# Mutations in a minibinder against the RuvA C-terminal domain

The target is the C-terminal domain of the DNA helicase subunit RuvA.

Target sequence: MGRCNGCGLHSHLVIPQDDNKRYLCPVCYENEIEYNETLEAFQEALALGYSPKEALRDLEDCVESSPKALSEIRSVVKYGV

Starting binder: MSLEEIVRQNPNSVFVRFMVRITRRMVERIIEENGDPGSAATRAEVAALIREALRIIEDHIERRRRR

In silico complex, binder last:
């Protein structure tokens, strides 16, 4: 039992992260995986020559639980960084 | 392995679903831009893209399994 570092809620199961420096409930653990996969997928699309705008549009159709990753990618598309 | 097969084996991976989706769209564009889908040059360009996409996807899956 412990407090989730992702959502702040108490959980009966937490998964240690970063050499036991933080803990995530199962929901936040899966969301972190999807977040990292979304960022990685965007970078690989750009490496293949896919346009940033089209990559973002296609990611928005595939991503279910990672609004933070999409927000970061939208910023990259808007400002070019 | 084919794009269809790798998606079937990894239905819950955002990375896999997305990478297959964009690869198919890029193939469609190559065919449209060249105007001759049967030419050796067009087929070679399509094959190279699919090969690179599969390499990227397989590397991702292997890294994920280590976690």
């Amino acid at each position: 039992m412990g407090r989730c570092n992702g959502c702040g809620l108490h959980s009966h199961l937490v998964i240690p992260q970063d050499d036991n420096k933080r803990y995530l409930c199962p929901v936040c653990y899966e969301n972190e995986i999807e977040y990292n996969e979304t960022l990685e997928a965007f970078q690989e699309a750009l490496a293949l020559g896919y346009s940033p705008k089209e990559a973002l549009r296609d990611l928005e159709d595939c991503v279910e639980s990672s609004p933070k990753a999409l927000s970061e990618i939208r910023s990259v598309v808007k400002y070019g960084v | 392995m084919s794009l269809e097969e790798i998606v079937r084996q990894n239905p819950n991976s955002v990375f896999v679903r997305f990478m297959v989706r964009i690869t198919r769209r890029m193939v469609e564009r190559i065919i449209e831009e060249n105007g001759d889908p049967g030419s050796a040059a067009t087929r070679a360009e399509v094959a190279a893209l699919i090969r690179e996409a599969l390499r990227i996807i397989e590397d991702h899956i292997e890294r994920r399994r280590r976690r």

All structures and outcomes described here are computed predictions, plausible but not verified by measurement.

## Trial 1: I22L

I22L is predicted to decrease binding relative to the starting design. In the binder's second helix, Ile22 rests against target Ala45, Tyr50 and Asp58. Leu22 keeps the first two contacts but loses Asp58, as does the salt bridge from binder Arg21. Since the two side chains are equal in size, the branching of isoleucine probably fits better. The starting design remains the running best.

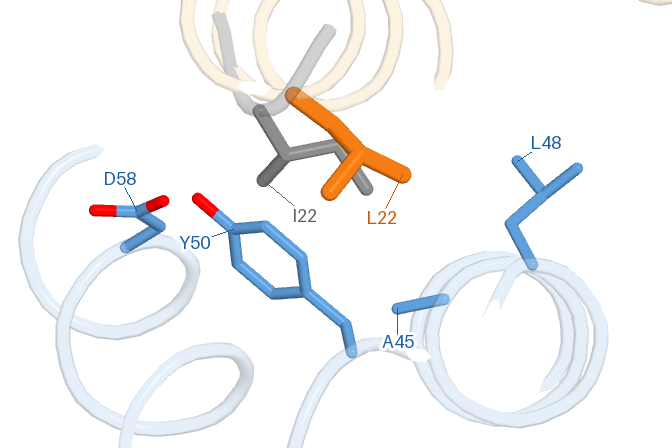
I22L beside target Ala45, Leu48, Tyr50 and Asp58, with the old side chain gray, the new one orange and target residues blue. Dashes in these pictures mark polar contacts in a single prediction; the discussion ignores those that don't recur across predictions.

## Trial 2: N12R+H60F

N12R+H60F outperforms the running best in the model. Binder loop position 12 makes no lasting target contact with either residue. In the third helix, His60 touches target Glu37 and hydrogen-bonds to Glu40, whereas Phe60 lies against both. Covering the nonpolar stems of these glutamates may be worth more than the hydrogen bond, although the mutations are not separated. Both are carried forward.

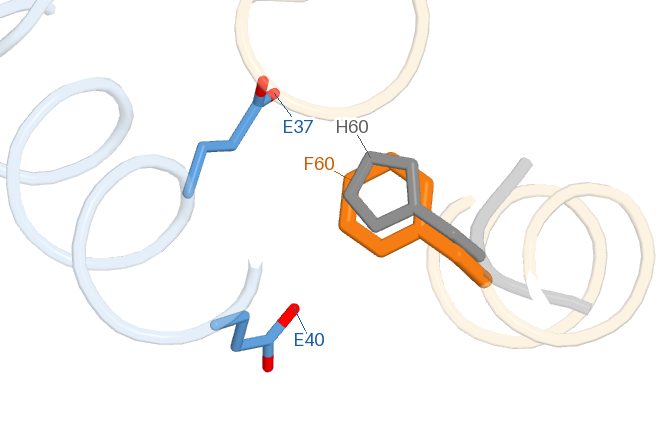
H60F with target Glu37 and Glu40.

## Trial 3: F18W+L49I

F18W+L49I likely makes a much looser binder than the running best. Binder Phe18, in the second helix, contacts target Ala41, Ala45, Ala55, Asp58, Leu59 and Cys62. Trp18 loses Ala55 and Cys62, while position 49 stays off the interface. Binder Met19 gains target Leu48, but Met26 loses it, and the salt bridges from binder Arg21 to Asp61 and Arg29 to Glu54 break. The larger ring may displace the helix. The pair is dropped.

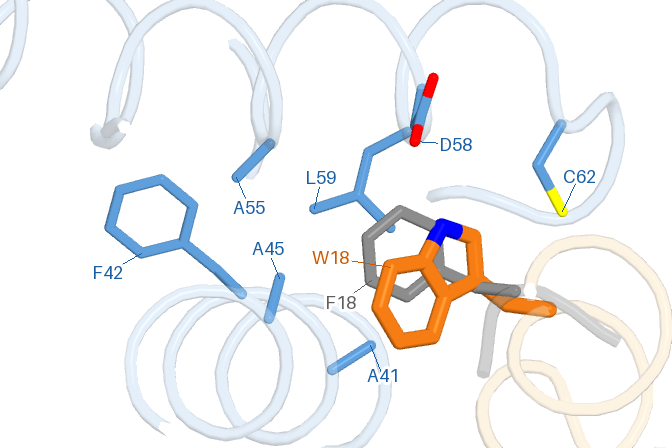
F18W among target Ala41, Phe42, Ala45, Ala55, Asp58, Leu59 and Cys62.

## Trial 4: R25H+D59S

The binder bearing R25H+D59S is predicted to engage the target more tightly than the running best does. Binder Arg25, in the second helix, hydrogen-bonds to target Tyr50 and forms a salt bridge with Asp58. His25 hydrogen-bonds to both and sits against the tyrosine, and binder Arg21 gains contact with target Asp61. The compact ring may fit this spot better. Binder position 59 has no stable contact, though removing its charge could help near an acidic target. Both mutations are kept.

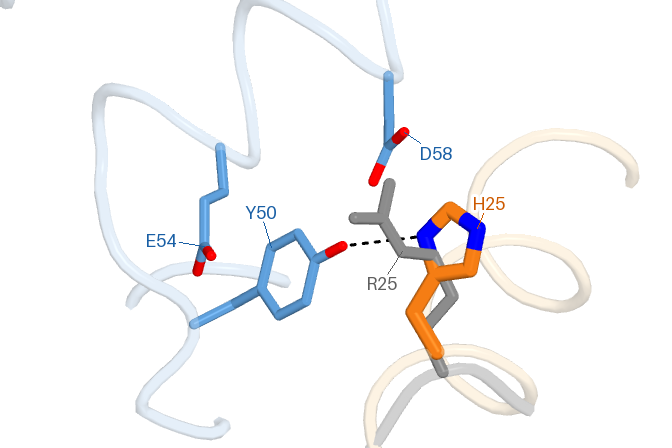
R25H with target Tyr50, Glu54 and Asp58.

## Trial 5: R63Q+R64I

With R63Q+R64I, predicted binding gets much worse. Binder Arg63 and Arg64, late in the third helix, form salt bridges with target Glu40 and Glu37, respectively. Neither replacement is charged, and the variant cannot be placed reliably on the target. Positive charge here probably helps anchor the helix, so the arginines stay.

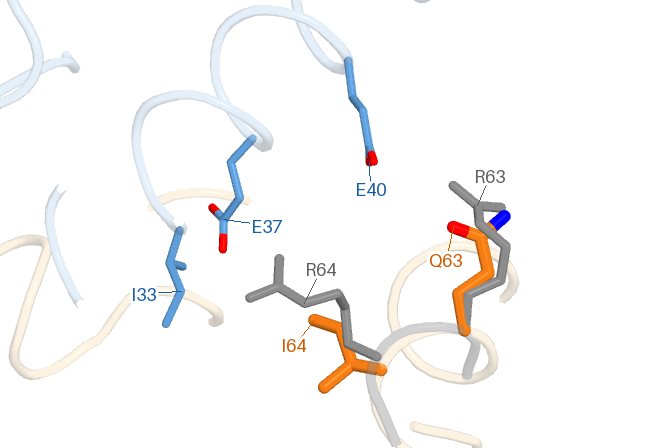
R63Q+R64I laid onto the earlier design's pose, near target Ile33, Glu37 and Glu40.

## Trial 6: V14Q+E52F

The predicted effect of V14Q+E52F is a large decrease in binding. Binder Val14, early in the second helix, nestles against target Glu34, Cys62 and Val63, with a backbone hydrogen bond to Glu37. Binder Glu52 only grazes target Leu48. The variant's binding position is uncertain. A longer, polar glutamine may suit the valine's niche poorly, but Phe52 could also be responsible. Neither is retained.

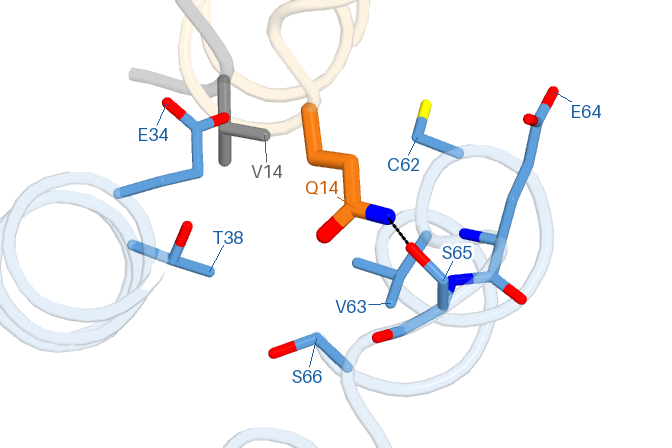
V14Q near target Glu34, Thr38, Cys62, Val63 and Glu64.

## Trial 7: H25R+F60H

H25R+F60H underperforms the running best in the model. Binder Arg25 regains its salt bridge with target Asp58 but lacks the two hydrogen bonds of His25. Binder His60 again hydrogen-bonds to target Glu40 instead of lying against it. Because Arg12 and Ser59 remain, this double reversion suggests that His25, Phe60 or both contribute to the earlier gains. The running best is unchanged.

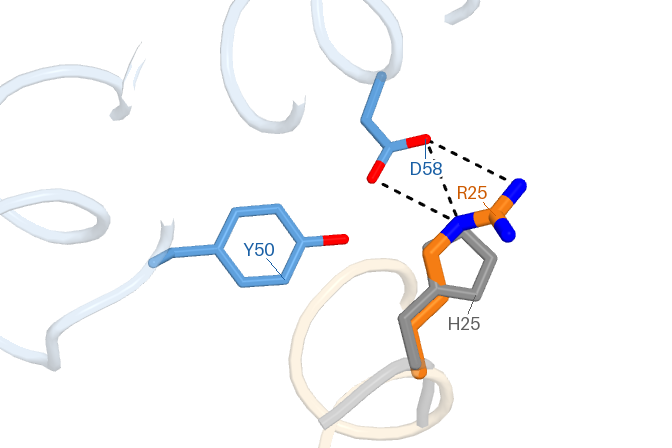
H25R with target Tyr50 and Asp58.

## Trial 8: M26E+R29Y

M26E+R29Y likely loosens binding greatly relative to the running best. In the binder's second helix, Met26 covers target Leu48 and Tyr50, and Arg29 pairs with Glu54. The variant has no dependable modelled placement. Putting a carboxylate on a hydrophobic patch is a plausible cause, confounded by the loss of the arginine. The pair is dropped.

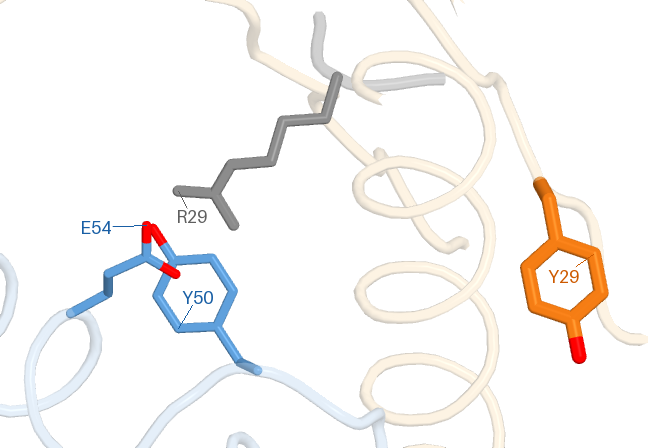
R29Y laid onto the earlier design's pose, beside target Tyr50 and Glu54.

## Trial 9: E52A+F60A

The binder bearing E52A+F60A is expected to engage the target far less tightly than the running best does. Neither alanine keeps a lasting contact, so the third helix loses a light touch on target Leu48 and the ring covering Glu37 and Glu40. A new salt bridge from binder Arg64 to Glu40 does not compensate. The missing ring is the likelier cause, and neither mutation is kept.

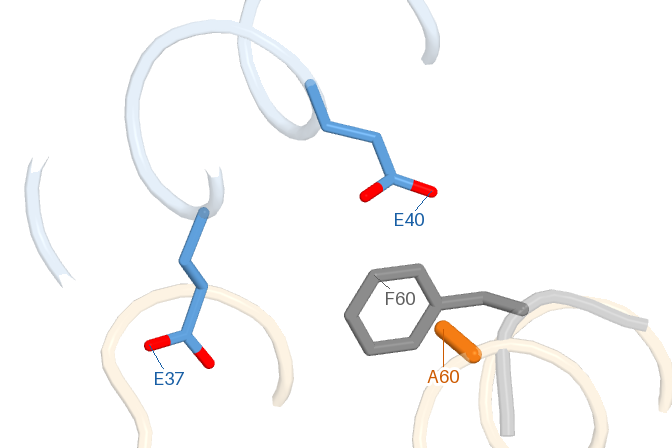
F60A with target Glu37 and Glu40.

## Trial 10: R21N+F60R

For R21N+F60R, predicted binding gets much worse. Binder Arg21 bridges target Asp58 and Asp61, whereas the short, neutral Asn21 only brushes Asp58. Binder Arg60 gains a salt bridge with target Glu40 but gives up the Glu37 contact of Phe60. One new ion pair apparently cannot offset these losses. The running best stands.

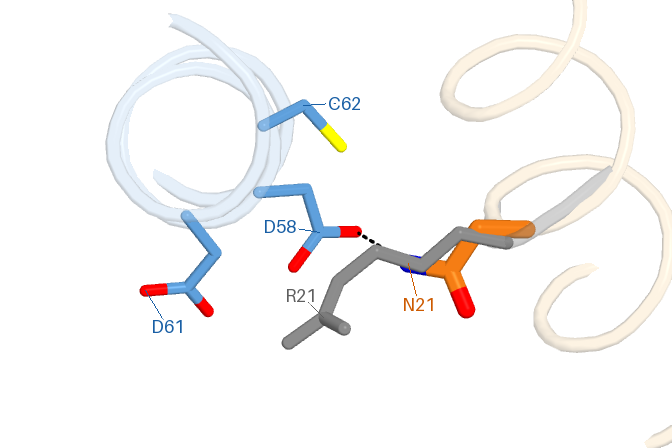
R21N with target Asp58, Asp61 and Cys62.

## Trial 11: I22Y+R29N

The computed change for I22Y+R29N is a large drop in binding. Binder Tyr22 keeps target Tyr50 and reaches Leu48 but leaves Ala45 and Asp58, while Asn29 loses the Glu54 salt bridge. Binder Phe18 trades target Cys62 for Tyr50, and binder Met19 and His25 no longer rest on Glu44 and Tyr50, respectively. These shifts suggest that tyrosine is too bulky here. The pair is discarded.

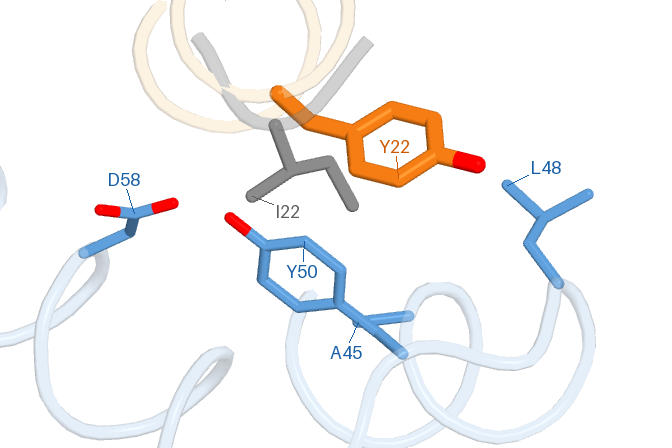
I22Y with target Ala45, Leu48, Tyr50 and Asp58.

## Trial 12: E32R

E32R roughly matches the running best in the model. Position 32, in the binder's second helix, makes no persistent target contact with either charge, which probably explains the indifference. The mutation is not carried forward.

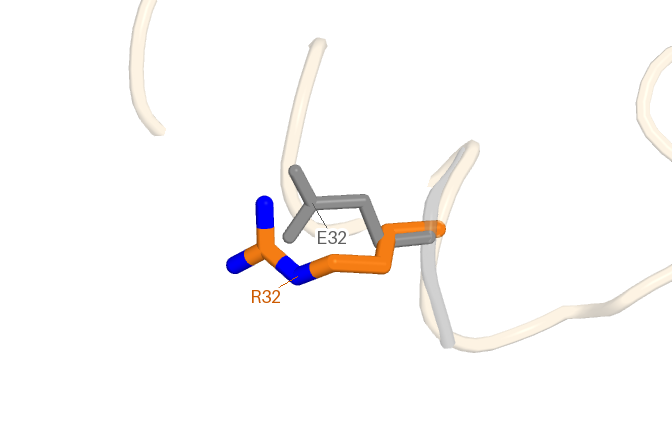
E32R, with no target residue close enough to be drawn.

## Trial 13: R29E+E52Q

R29E+E52Q likely makes the binder neither appreciably tighter nor looser. Binder Glu29 replaces the salt bridge to target Glu54 with a nearby like charge, while binder Gln52 settles more fully against target Leu48. Either the effects cancel or the bridge matters little. The latter would point to positions 26 and 22 as the causes in trials 8 and 11. The running best is retained.

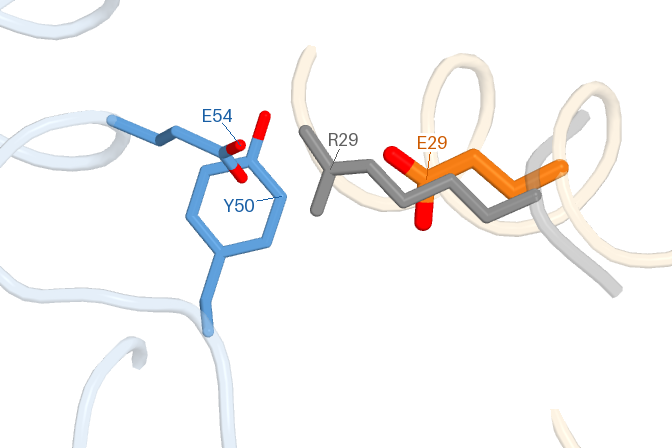
R29E with target Tyr50 and Glu54.

## Trial 14: M19I

The binder bearing M19I is predicted to hold the target less tightly than the running best does. Binder Met19, in the second helix, lies against target Glu44, whereas Ile19 only skims Ala41 and Glu44. Binder Arg64 also switches its salt bridge from target Glu37 to Glu40. The reach and flexibility of methionine appear useful, and it stays.

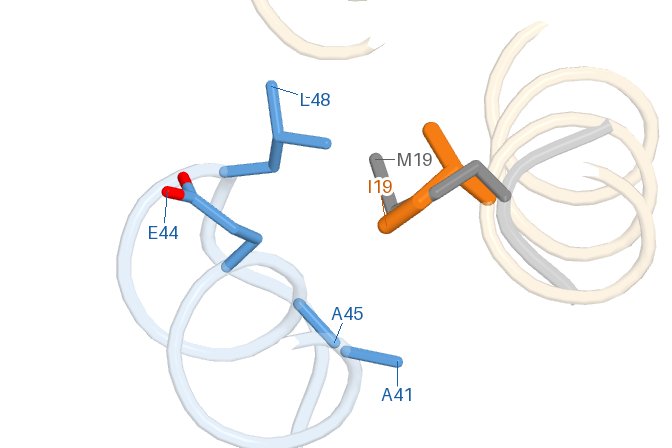
M19I with target Ala41, Glu44, Ala45 and Leu48.

## Trial 15: F15L+I56G

With F15L+I56G, computed binding gets much worse. Binder Phe15 spans target Glu37, Glu40, Ala41 and Glu44, with a backbone hydrogen bond to Glu37. Binder Ile56 meets target Glu44 and Leu48 from the third helix. The variant finds no reliable placement. Both mutations remove nonpolar surface, and glycine may also destabilize the helix. Neither is kept.

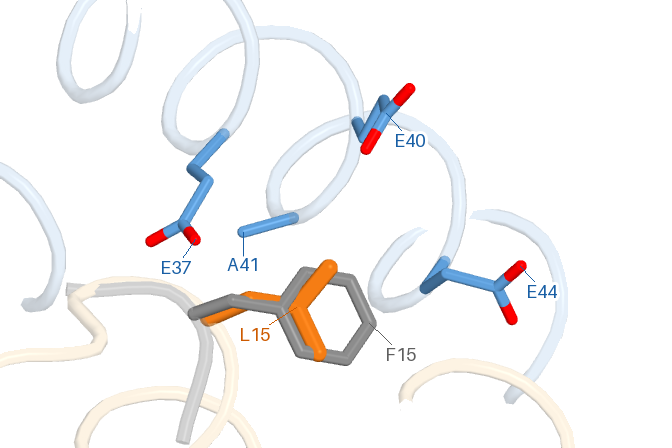
F15L with target Glu37, Glu40, Ala41 and Glu44.

## Trial 16: F18A

F18A is predicted to increase binding. Of the target residues contacted by binder Phe18, Ala18 keeps only Cys62, and binder Val14 loses target Val63. Binder Met19 gains target Ala41, however, and binder Glu52 settles onto Leu48. The contacts alone do not explain the gain. Removing bulk may let the helices seat better, which would also fit the result with tryptophan. F18A is carried forward.

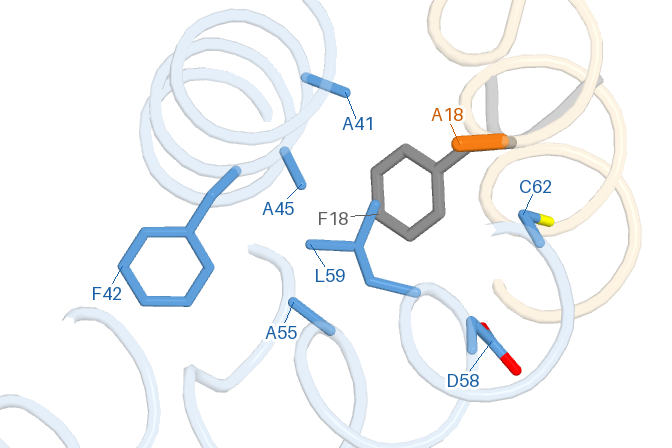
F18A among target Ala41, Phe42, Ala45, Ala55, Asp58, Leu59 and Cys62.

## The resulting design

The overall best carries N12R+F18A+R25H+D59S+H60F. It is predicted to bind far better than the starting design, with a confidently modelled interface.

Final binder: MSLEEIVRQNPRSVFVRAMVRITRHMVERIIEENGDPGSAATRAEVAALIREALRIIESFIERRRRR

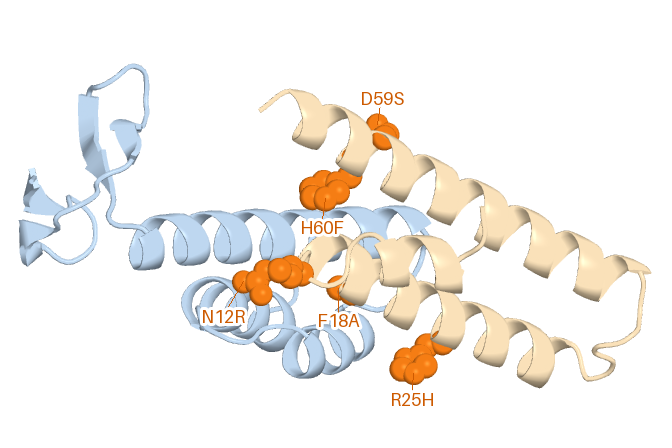
The final complex, with the target pale blue, the binder pale orange and side chains that differ from the start as orange spheres.

## What the target wants from a binder

The predictions favor a nonpolar contact surface bordered by positive charge. On the binder, Val14, Phe15, Met19, Ile22, Met26, Ile56 and Phe60 cover target Ala41, Ala45, Leu48, Tyr50 and neighboring glutamate stems. Single mutations support isoleucine at 22, methionine at 19 and a small residue at 18, while the other preferences rest on paired changes.

Among the binder's polar residues, the predictions favor Arg21 facing target Asp58 and Asp61, His25 between Tyr50 and Asp58, and arginines at 63 and 64 near Glu40 and Glu37. Charge at binder positions 29 and 32 appears less important. The changes to avoid are large rings at 18 or 22, probably polar side chains at 14 or 26, and trimming the side chains at 15, 56 or 60.